Interviewer: The target is a DNA-binding MarR family transcriptional regulator from Actinomycetes.

Target sequence: MGTAEDLELAEALEALLQRVACSQADSDLESMAGRDMSLTQFRCLVALAVEDEAIPIHQLAEQLHMSLPTAGRTIDRLVAQHLVIRREDPHDRRVRRVCVSAEGKQVVTGIDKARHEALLAFVHSLDPSDSARLQDALRPIVGPTSPQQHRLEGRHA

Starting binder sequence: PVSEEELEAALERFREVLRSGDLGSDESREIAEEFTRLAEERLRELEAKDELTEAERRERAFLYYYYGKAKMQVLRSDKESRRRARRRRR

Modelled complex:
């Protein structure tokens, strides 16, 4: 356990991250999913995003403890929104299998992406001197920019 | 019905799981699952309203952010348990 000052700093950092994420996440959720995306739809997308391959709709219903008719209707709406793809079972055409689309996967992971974008906007709002000080303070703790970021930036040099 | 105190306590326990990085334990799964149940209940309450205040919109976004992380952890843990069970039967 750290000192009282350490705990207070950790709580302040978490509060900052939550404030930034809440502002951006609220805007992104309304923009990407709209008011029409229900919790039931989001639960289905998360469950499909975890799977490596298309699964039968009855398996999805079982995993989420929802009725098969509810799962079927929810999948129909998600397919209409291009967030889920319906595929034929190669061995039994009566079995409907479903998987998340690339766009659907972005909806699930976009909450983290939206947080990253909100942090970028926050950093861009800082005076350059404050931004530089913050970066200098963080560097010995988290290290330099990621190799992917550094490699991309080096392309133009 | 979920109380604000109960939801906040469950969220704080889940945030500690995220801070510790111990995402694979049975305890961590249980903590994540409890938060998902409470968050789902609150999110349904918000979904039922005709209009949300600005504070409620922030709460919804906040809950969706953590709900996604917690639900994904629960489902990944369940998937791994199913894979381990199949391997033991061989």
């Amino acid at each position: 356990m750290g000192t009282a000052e350490d705990l207070e700093l950790a709580e302040a950092l978490e509060a900052l991250l939550q404030r930034v994420a809440c502002s951006q996440a609220d805007s992104d959720l309304e923009s990407m999913a709209g008011r029409d995306m229900s919790l039931t739809q989001f639960r289905c997308l998360v469950a499909l995003a975890v799977e490596d391959e298309a699964i039968p709709i009855h398996q999805l219903a079982e995993q989420l403890h929802m009725s098969l008719p509810t799962a079927g209707r929810t999948i129909d709406r998600l397919v209409a929104q291009h967030l889920v793809i319906r595929r034929e079972d190669p061995h039994d055409r009566r079995v409907r299998r479903v998987c998340v689309s690339a766009e659907g996967k972005q909806v699930v992971t976009g909450i983290d992406k939206a947080r990253h974008e909100a942090l970028l906007a926050f950093v861009h709002s800082l005076d350059p001197s404050d931004s530089a000080r913050l970066q200098d303070a963080l560097r010995p703790i988290v290290g330099p920019t990621s190799p992917q970021q550094h490699r991309l930036e080096g392309r133009h040099a | 019905p979920v109380s604000e105190e109960e939801l906040e306590a469950a969220l704080e326990r889940f945030r500690e799981v995220l801070r510790s990085g111990d995402l694979g334990s049975d305890e961590s799964r249980e903590i994540a699952e409890e938060f998902t149940r409470l968050a789902e209940e609150r999110l349904r309450e918000l979904e039922a309203k005709d209009e949300l205040t600005e504070a409620e919109r922030r709460e919804r976004a906040f809950l969706y952010y953590y709900y996604g992380k917690a639900k994904m952890q629960v489902l990944r843990s369940d998937k791994e348990s199913r894979r381990r069970a199949r391997r033991r039967r061989r």

Designer: Every structure and binding outcome here is computed, and none is measured.

Interviewer: The first round is R57M/Y65K/L75N. What happens?

Designer: The variant is predicted to bind much worse, so the starting design remains the incumbent. In that design, binder Arg57 lies near the similarly charged target Arg35, Tyr65 touches target Ile111, and Leu75 rests against target Val46, Ala47 and Val50. The variant has no reliable placement. Putting polar side chains on greasy surfaces is a plausible cause, but no single replacement can be blamed.

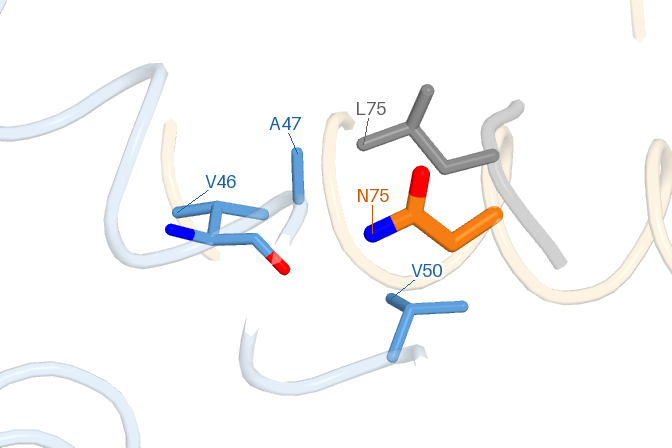
L75N laid onto the earlier pose beside target Val46, Ala47 and Val50, with the old side chain gray, the new one orange and target residues blue. The close-ups each come from a single predicted structure, whose polar contacts are dashed; some don't hold up in repeat predictions, and the text doesn't count them.

Interviewer: How about E40P/A61I/F62W?

Designer: These are predicted to impair binding severely and are dropped. In the incumbent, binder Glu40 contacts target Leu39 and forms a salt bridge with target Arg43, Ala61 grazes target Leu29, and Phe62 has no consistent partner. Proline removes the charge and may disturb the binder's second helix, while the other replacements add bulk. Without a dependable model of the complex, their effects remain guesses.

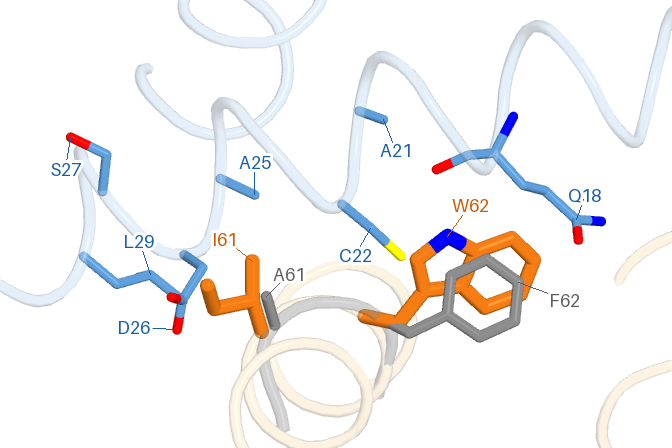
A61I/F62W laid onto the earlier pose near target Ala21, Cys22, Ala25 and Leu29.

Interviewer: What does R76L do alone?

Designer: It is predicted to bind worse, and the incumbent stays. Leucine touches target Val50, as arginine did. Elsewhere, binder Leu75 loses Val50, Tyr65 reaches target Gln24, and Lys69 approaches target Arg115, another positive charge. A greasy side chain looks suitable beside valine, so the cost may lie in those surrounding changes.

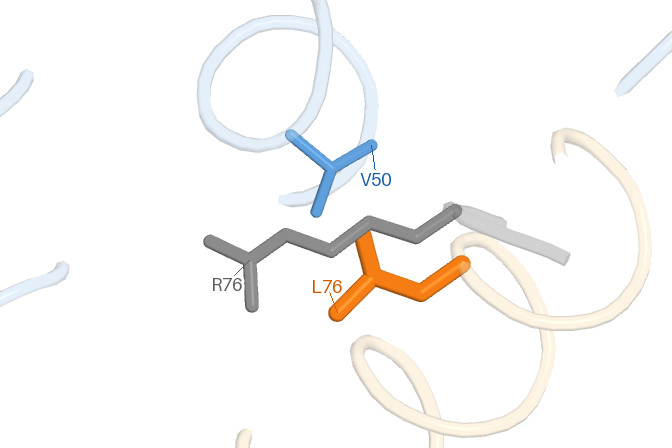
R76L beside target Val50.

Interviewer: And R44Y/K71F/R76L?

Designer: This combination is predicted to improve binding and becomes the incumbent. Binder Arg44, in the second helix, and Lys71, in the third, both sat near the positive target Arg43. Tyr44 keeps the contact with target Leu39 and hydrogen-bonds to target Thr40. Phe71 keeps target Val46 and also lies against target Arg43 and Leu64, while Leu76 still touches target Val50. Less repulsion and more nonpolar contact probably help, though the credit cannot be divided.

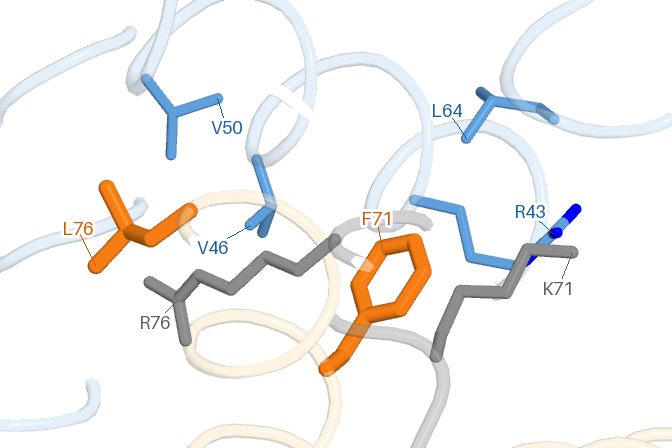
K71F/R76L with target Arg43, Val46, Val50 and Leu64.

Interviewer: Next comes G24T/Y64M.

Designer: The pair is predicted to bind better, and both replacements carry forward. Binder position 24 is in a loop and has no lasting target contact either way. At binder position 64, tyrosine touched target Leu39 and Phe42, whereas methionine keeps Phe42 only. The binder repositions and loses other contacts, including the one between its Met72 and target Val50. The contacts do not explain the gain.

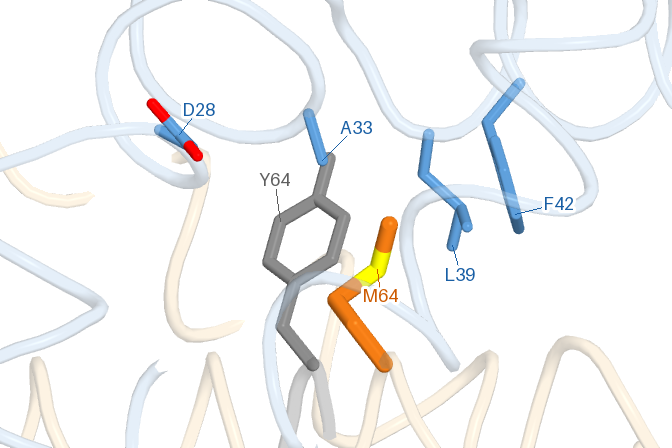
Y64M near target Asp28, Ala33, Leu39 and Phe42.

Interviewer: What comes of L75F/L76K?

Designer: The prediction is worse binding, so neither is kept. As the binder moves, its Phe75 retains target Ala47 and Val50 and reaches target Gln63 and Leu64, but gives up Val46. Binder Lys76 touches Val50, as leucine did. The ring may fit less well than leucine, or the charge may be unwelcome beside valine.

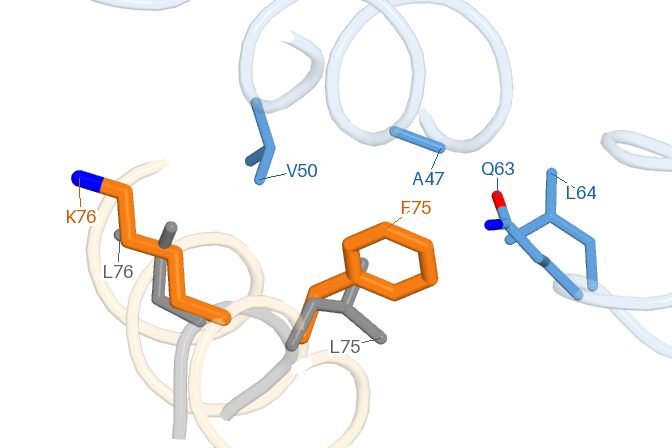
L75F/L76K with target Ala47, Val50, Gln63 and Leu64, the old binder laid onto the new pose.

Interviewer: How does M72F fare?

Designer: It is predicted to improve binding, giving a new incumbent. Binder Met72, on the third helix, touched only target Val46. With some adjustment of the pose, phenylalanine spans target Val46, Ala49 and Val50. Its broad, rigid ring probably covers this nonpolar patch more fully, and here the gain belongs to a single replacement.

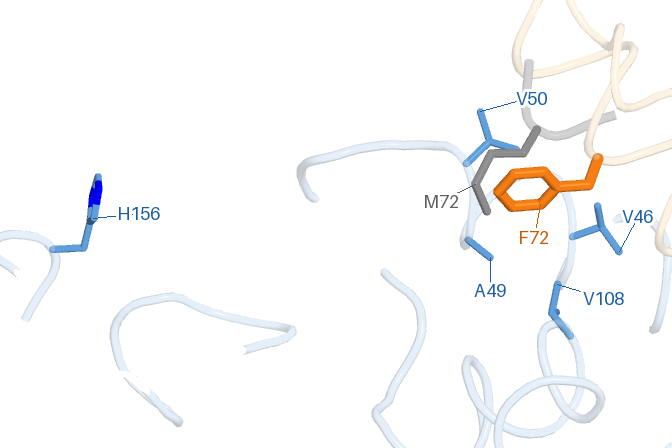
M72F with target Val46, Ala49, Val50 and Val108.

Interviewer: What about L75I?

Designer: That variant is predicted to bind worse and is set aside. Binder Ile75 keeps target Ala47 and Val50 but trades Val46 for Gln63. The binder also settles differently, and its Phe72 loses target Ala49. Isoleucine is as large and greasy as leucine but branches closer to the backbone, which suggests that shape matters here.

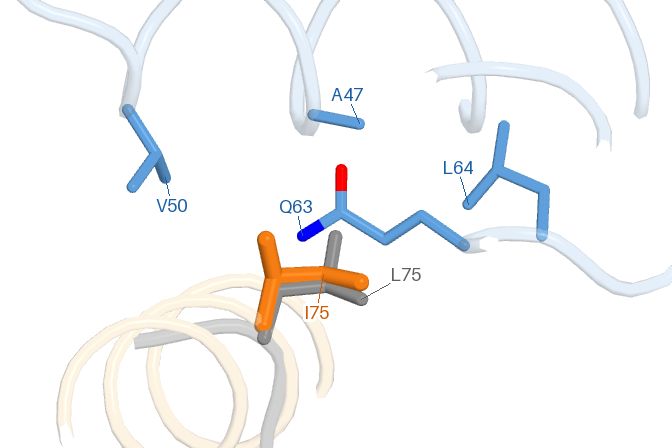
L75I with target Ala47, Val50, Gln63 and Leu64, the old binder laid onto the new pose.

Interviewer: The next round is Y44Q.

Designer: Predicted binding is about the same, and the incumbent keeps its tyrosine. Binder Gln44 still touches target Leu39 in a shifted pose, but the hydrogen bond to target Thr40 disappears. That bond seems to contribute little, perhaps because water can satisfy the same polar groups.

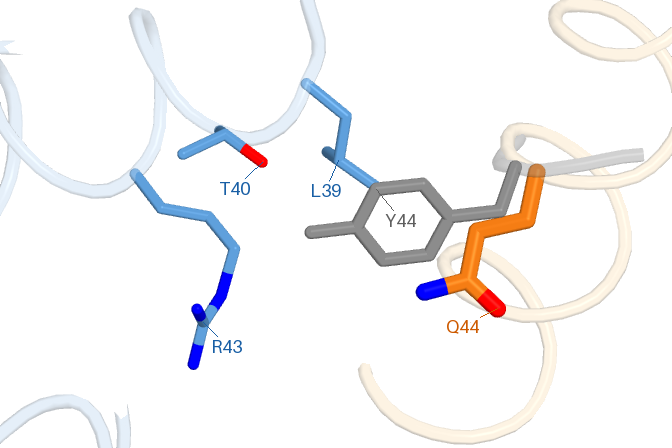
Y44Q beside target Leu39, Thr40 and Arg43.

Interviewer: What follows from F72L/L76P/R82N?

Designer: They are predicted to impair binding greatly, and all are rejected. Binder Leu72 keeps target Val46 and meets target Leu152, but loses Ala49 and Val50. Pro76 leaves Val50 too, and Asn82 lacks the arginine's salt bridge to target Glu51. The binder moves, and its Lys79 no longer hydrogen-bonds to the Val50 backbone. Proline may also distort the third helix, so several causes could contribute.

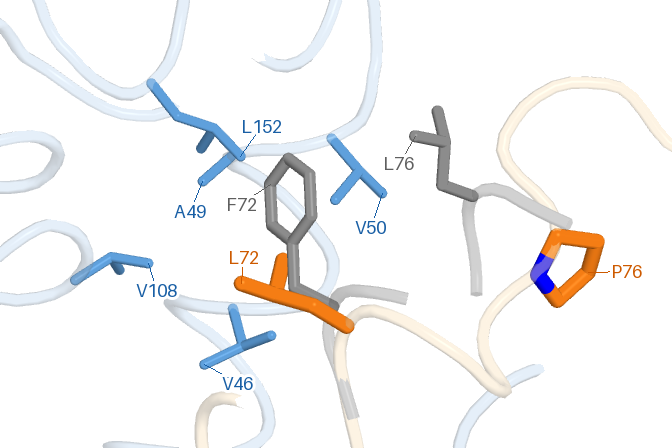
F72L/L76P with target Val46, Ala49, Val50 and Leu152.

Interviewer: And E40L/R57L/L75R?

Designer: This set is predicted to bind far worse, leaving the incumbent in place. Binder Leu40 touches target Arg43 but cannot form the glutamate's salt bridge, and position 57 has no regular partner before or after. Binder Arg75 pairs with target Glu51, abandoning Val46, Ala47 and Val50. In the altered pose, binder Tyr67 also loses target Leu39, and Phe71 trades target Arg43 for Ala47. The new salt bridge apparently cannot repay the combined losses.

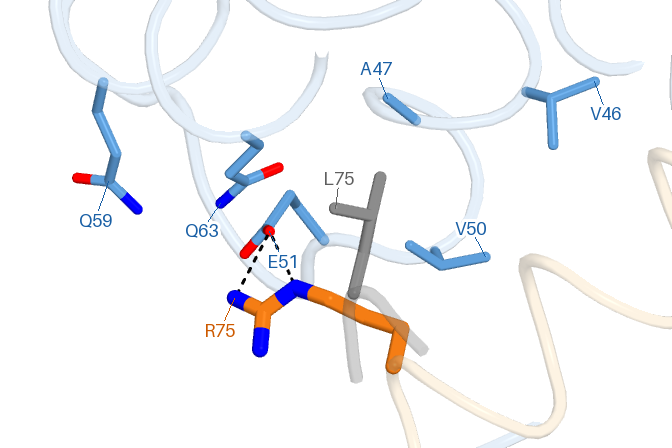
L75R with target Val46, Ala47, Val50 and Glu51.

Interviewer: What does Y44K give?

Designer: Binding is predicted to be essentially unchanged, so tyrosine stays. The pose moves, and binder Lys44 touches target Leu39 without bonding to Thr40, much as glutamine did. Even a positive charge is tolerated, which cautions against crediting the earlier gain to the removal of binder Arg44.

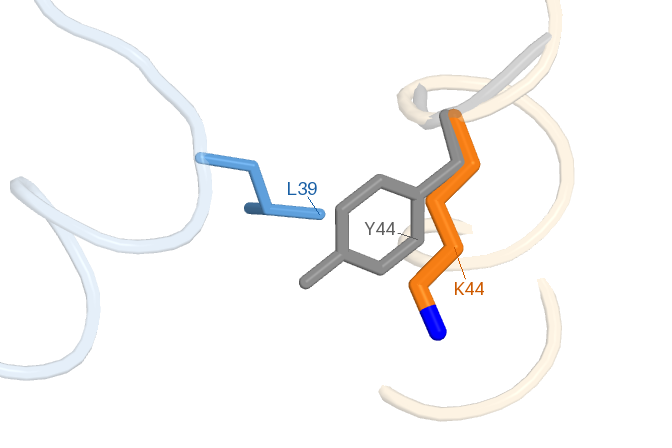
Y44K beside target Leu39, the old binder laid onto the new pose.

Interviewer: How does Y67M compare?

Designer: It is predicted to impair binding and is not kept. Binder Tyr67, on the third helix, lies against target Leu39, Phe42 and Arg43 and hydrogen-bonds to that arginine. Methionine retains only Phe42. Tyrosine probably suits this mixed surface because it offers both a broad ring and a polar tip.

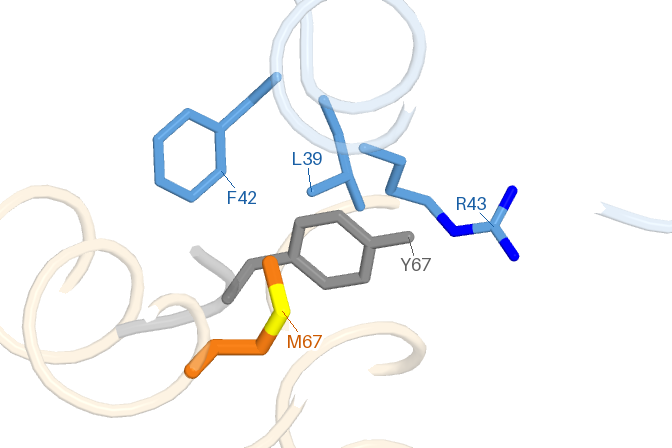
Y67M with target Leu39, Phe42 and Arg43.

Interviewer: Now take F72A/K79H.

Designer: The result is predicted to bind worse, and the incumbent holds. Binder Ala72 only brushes target Val46 and Val50, which the ring covered along with Ala49. Binder Lys79 touched Val50, hydrogen-bonded to its backbone and formed a salt bridge with target Asp52. His79 instead hydrogen-bonds to target Glu51 and Gln63. The repositioned binder also gains contacts with target Asp112 and Arg115, but these seem insufficient to offset the losses.

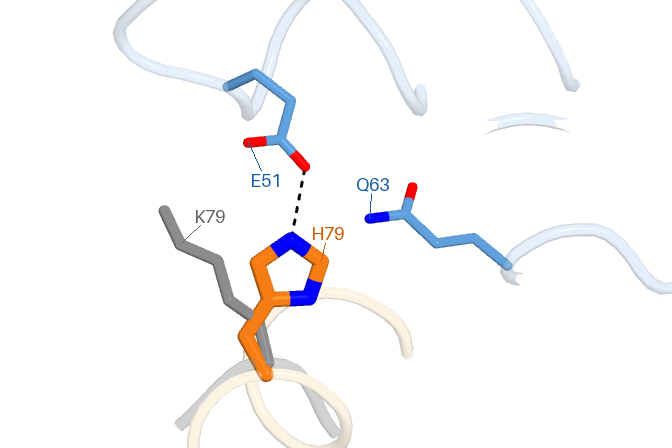
K79H with target Glu51 and Gln63, the old binder laid onto the new pose.

Interviewer: What about Y44N/E47Q/G68T?

Designer: Together they are predicted to impair binding, so they are discarded. Binder Asn44 scarcely reaches target Leu39 and makes no bond to Thr40. Binder Gln47 keeps target Ser38 but loses the glutamate's hydrogen bond to the Leu39 backbone. Binder Thr68 meets target Phe42 and Ile111, where glycine only skimmed Phe42 and Val46. The added bulk may displace its neighbors, since binder Tyr67 loses Phe42 and Phe72 loses target Ala49, but no replacement is isolated.

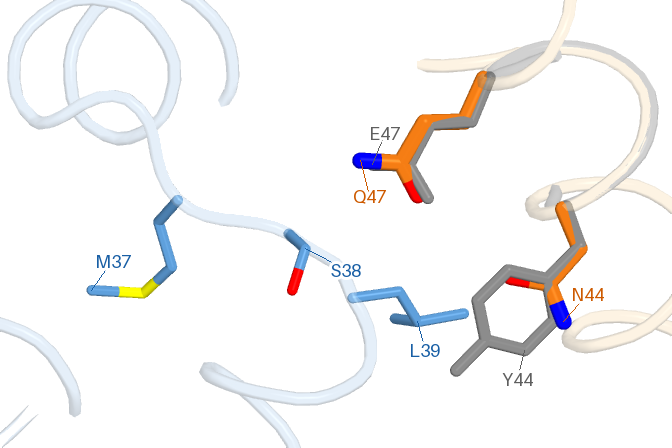
Y44N/E47Q near target Met37, Ser38 and Leu39, the old binder laid onto the new pose.

Interviewer: And M64T?

Designer: Worse binding is predicted, and methionine stays. In the incumbent, binder Met64 touches both target Met32 and Phe42, whereas threonine hardly reaches Phe42. As the pose changes, binder Glu40 loses target Leu39, and Arg60 loses its hydrogen bond to the target Met37 backbone, though polar contacts appear at target Asp112 and Arg115. Threonine is probably too short and polar for this spot.

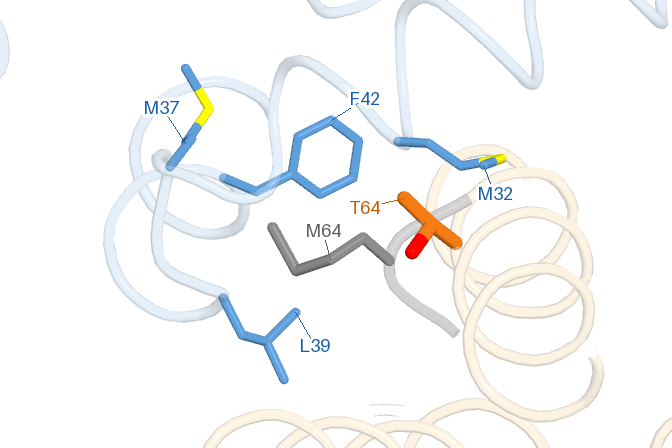
M64T with target Met32, Met37, Leu39 and Phe42.

Interviewer: What happens with M64I/L75I?

Designer: The pair is predicted to bind much worse and is dropped. Binder Ile64 loses target Met32 and only grazes target Phe42 and Ile111, while Ile75 again loses target Val46. The binder shifts, gaining a salt bridge between its Lys69 and target Asp112. The decline exceeds that of L75I alone, suggesting that position 64 needs reach as well as nonpolar character.

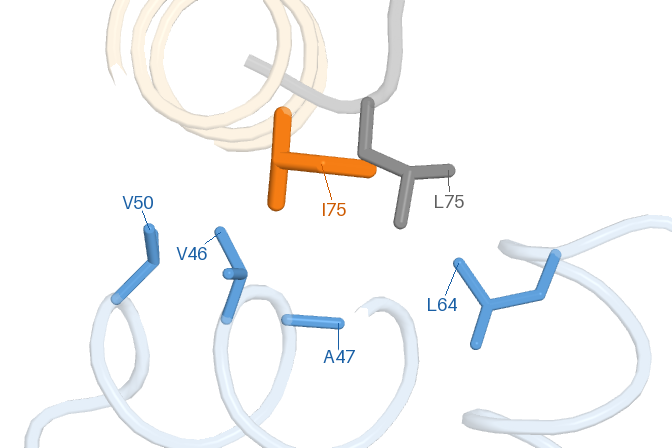
L75I with target Val46, Ala47, Val50 and Leu64.

Interviewer: Which design is best overall?

Designer: It is the incumbent carrying G24T/R44Y/Y64M/K71F/M72F/R76L. It is predicted to bind far better than the start, with a confidently modelled interface.

Final sequence: PVSEEELEAALERFREVLRSGDLTSDESREIAEEFTRLAEERLYELEAKDELTEAERRERAFLMYYYGKAFFQVLLSDKESRRRARRRRR

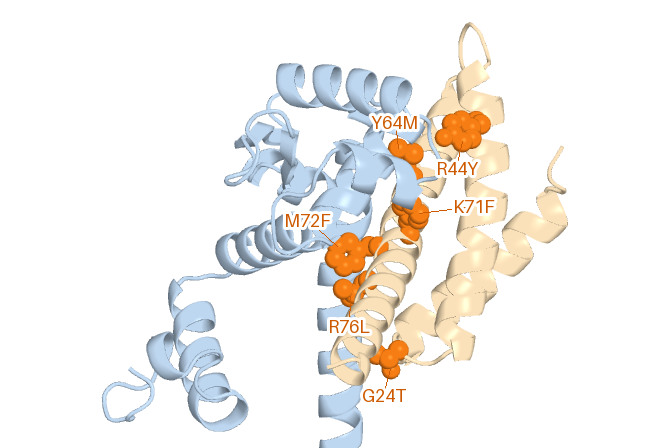
The final complex, with the target pale blue, the binder pale orange and side chains that differ from the start as orange spheres.

Interviewer: What does this target want from a binder?

Designer: The predictions favor a largely nonpolar face on the binder's third helix. Met64 supplies a long, flexible chain for target Met32 and Phe42, and Tyr67 a ring and hydroxyl for target Leu39, Phe42 and Arg43. Phe71, Phe72 and Leu75 surround target Val46, with the latter two extending to Val50. Single replacements support positions 64, 67, 72 and 75. Phe71 and Leu76 help only as part of a group, so their individual value is less certain.

Around that face, the favored design pairs binder Glu40 with target Arg43, Lys79 with target Asp52 and Arg82 with target Glu51, although none of these pairs is tested alone. Binder position 44 accepts tyrosine, glutamine or lysine.

The predictions argue against side chains that branch near the backbone at binder positions 64 and 75, and against shrinking 67 or 72. Combinations that put proline in these helices or a polar residue at 75 also fare poorly, and new polar contacts seem a weak substitute for a close nonpolar fit.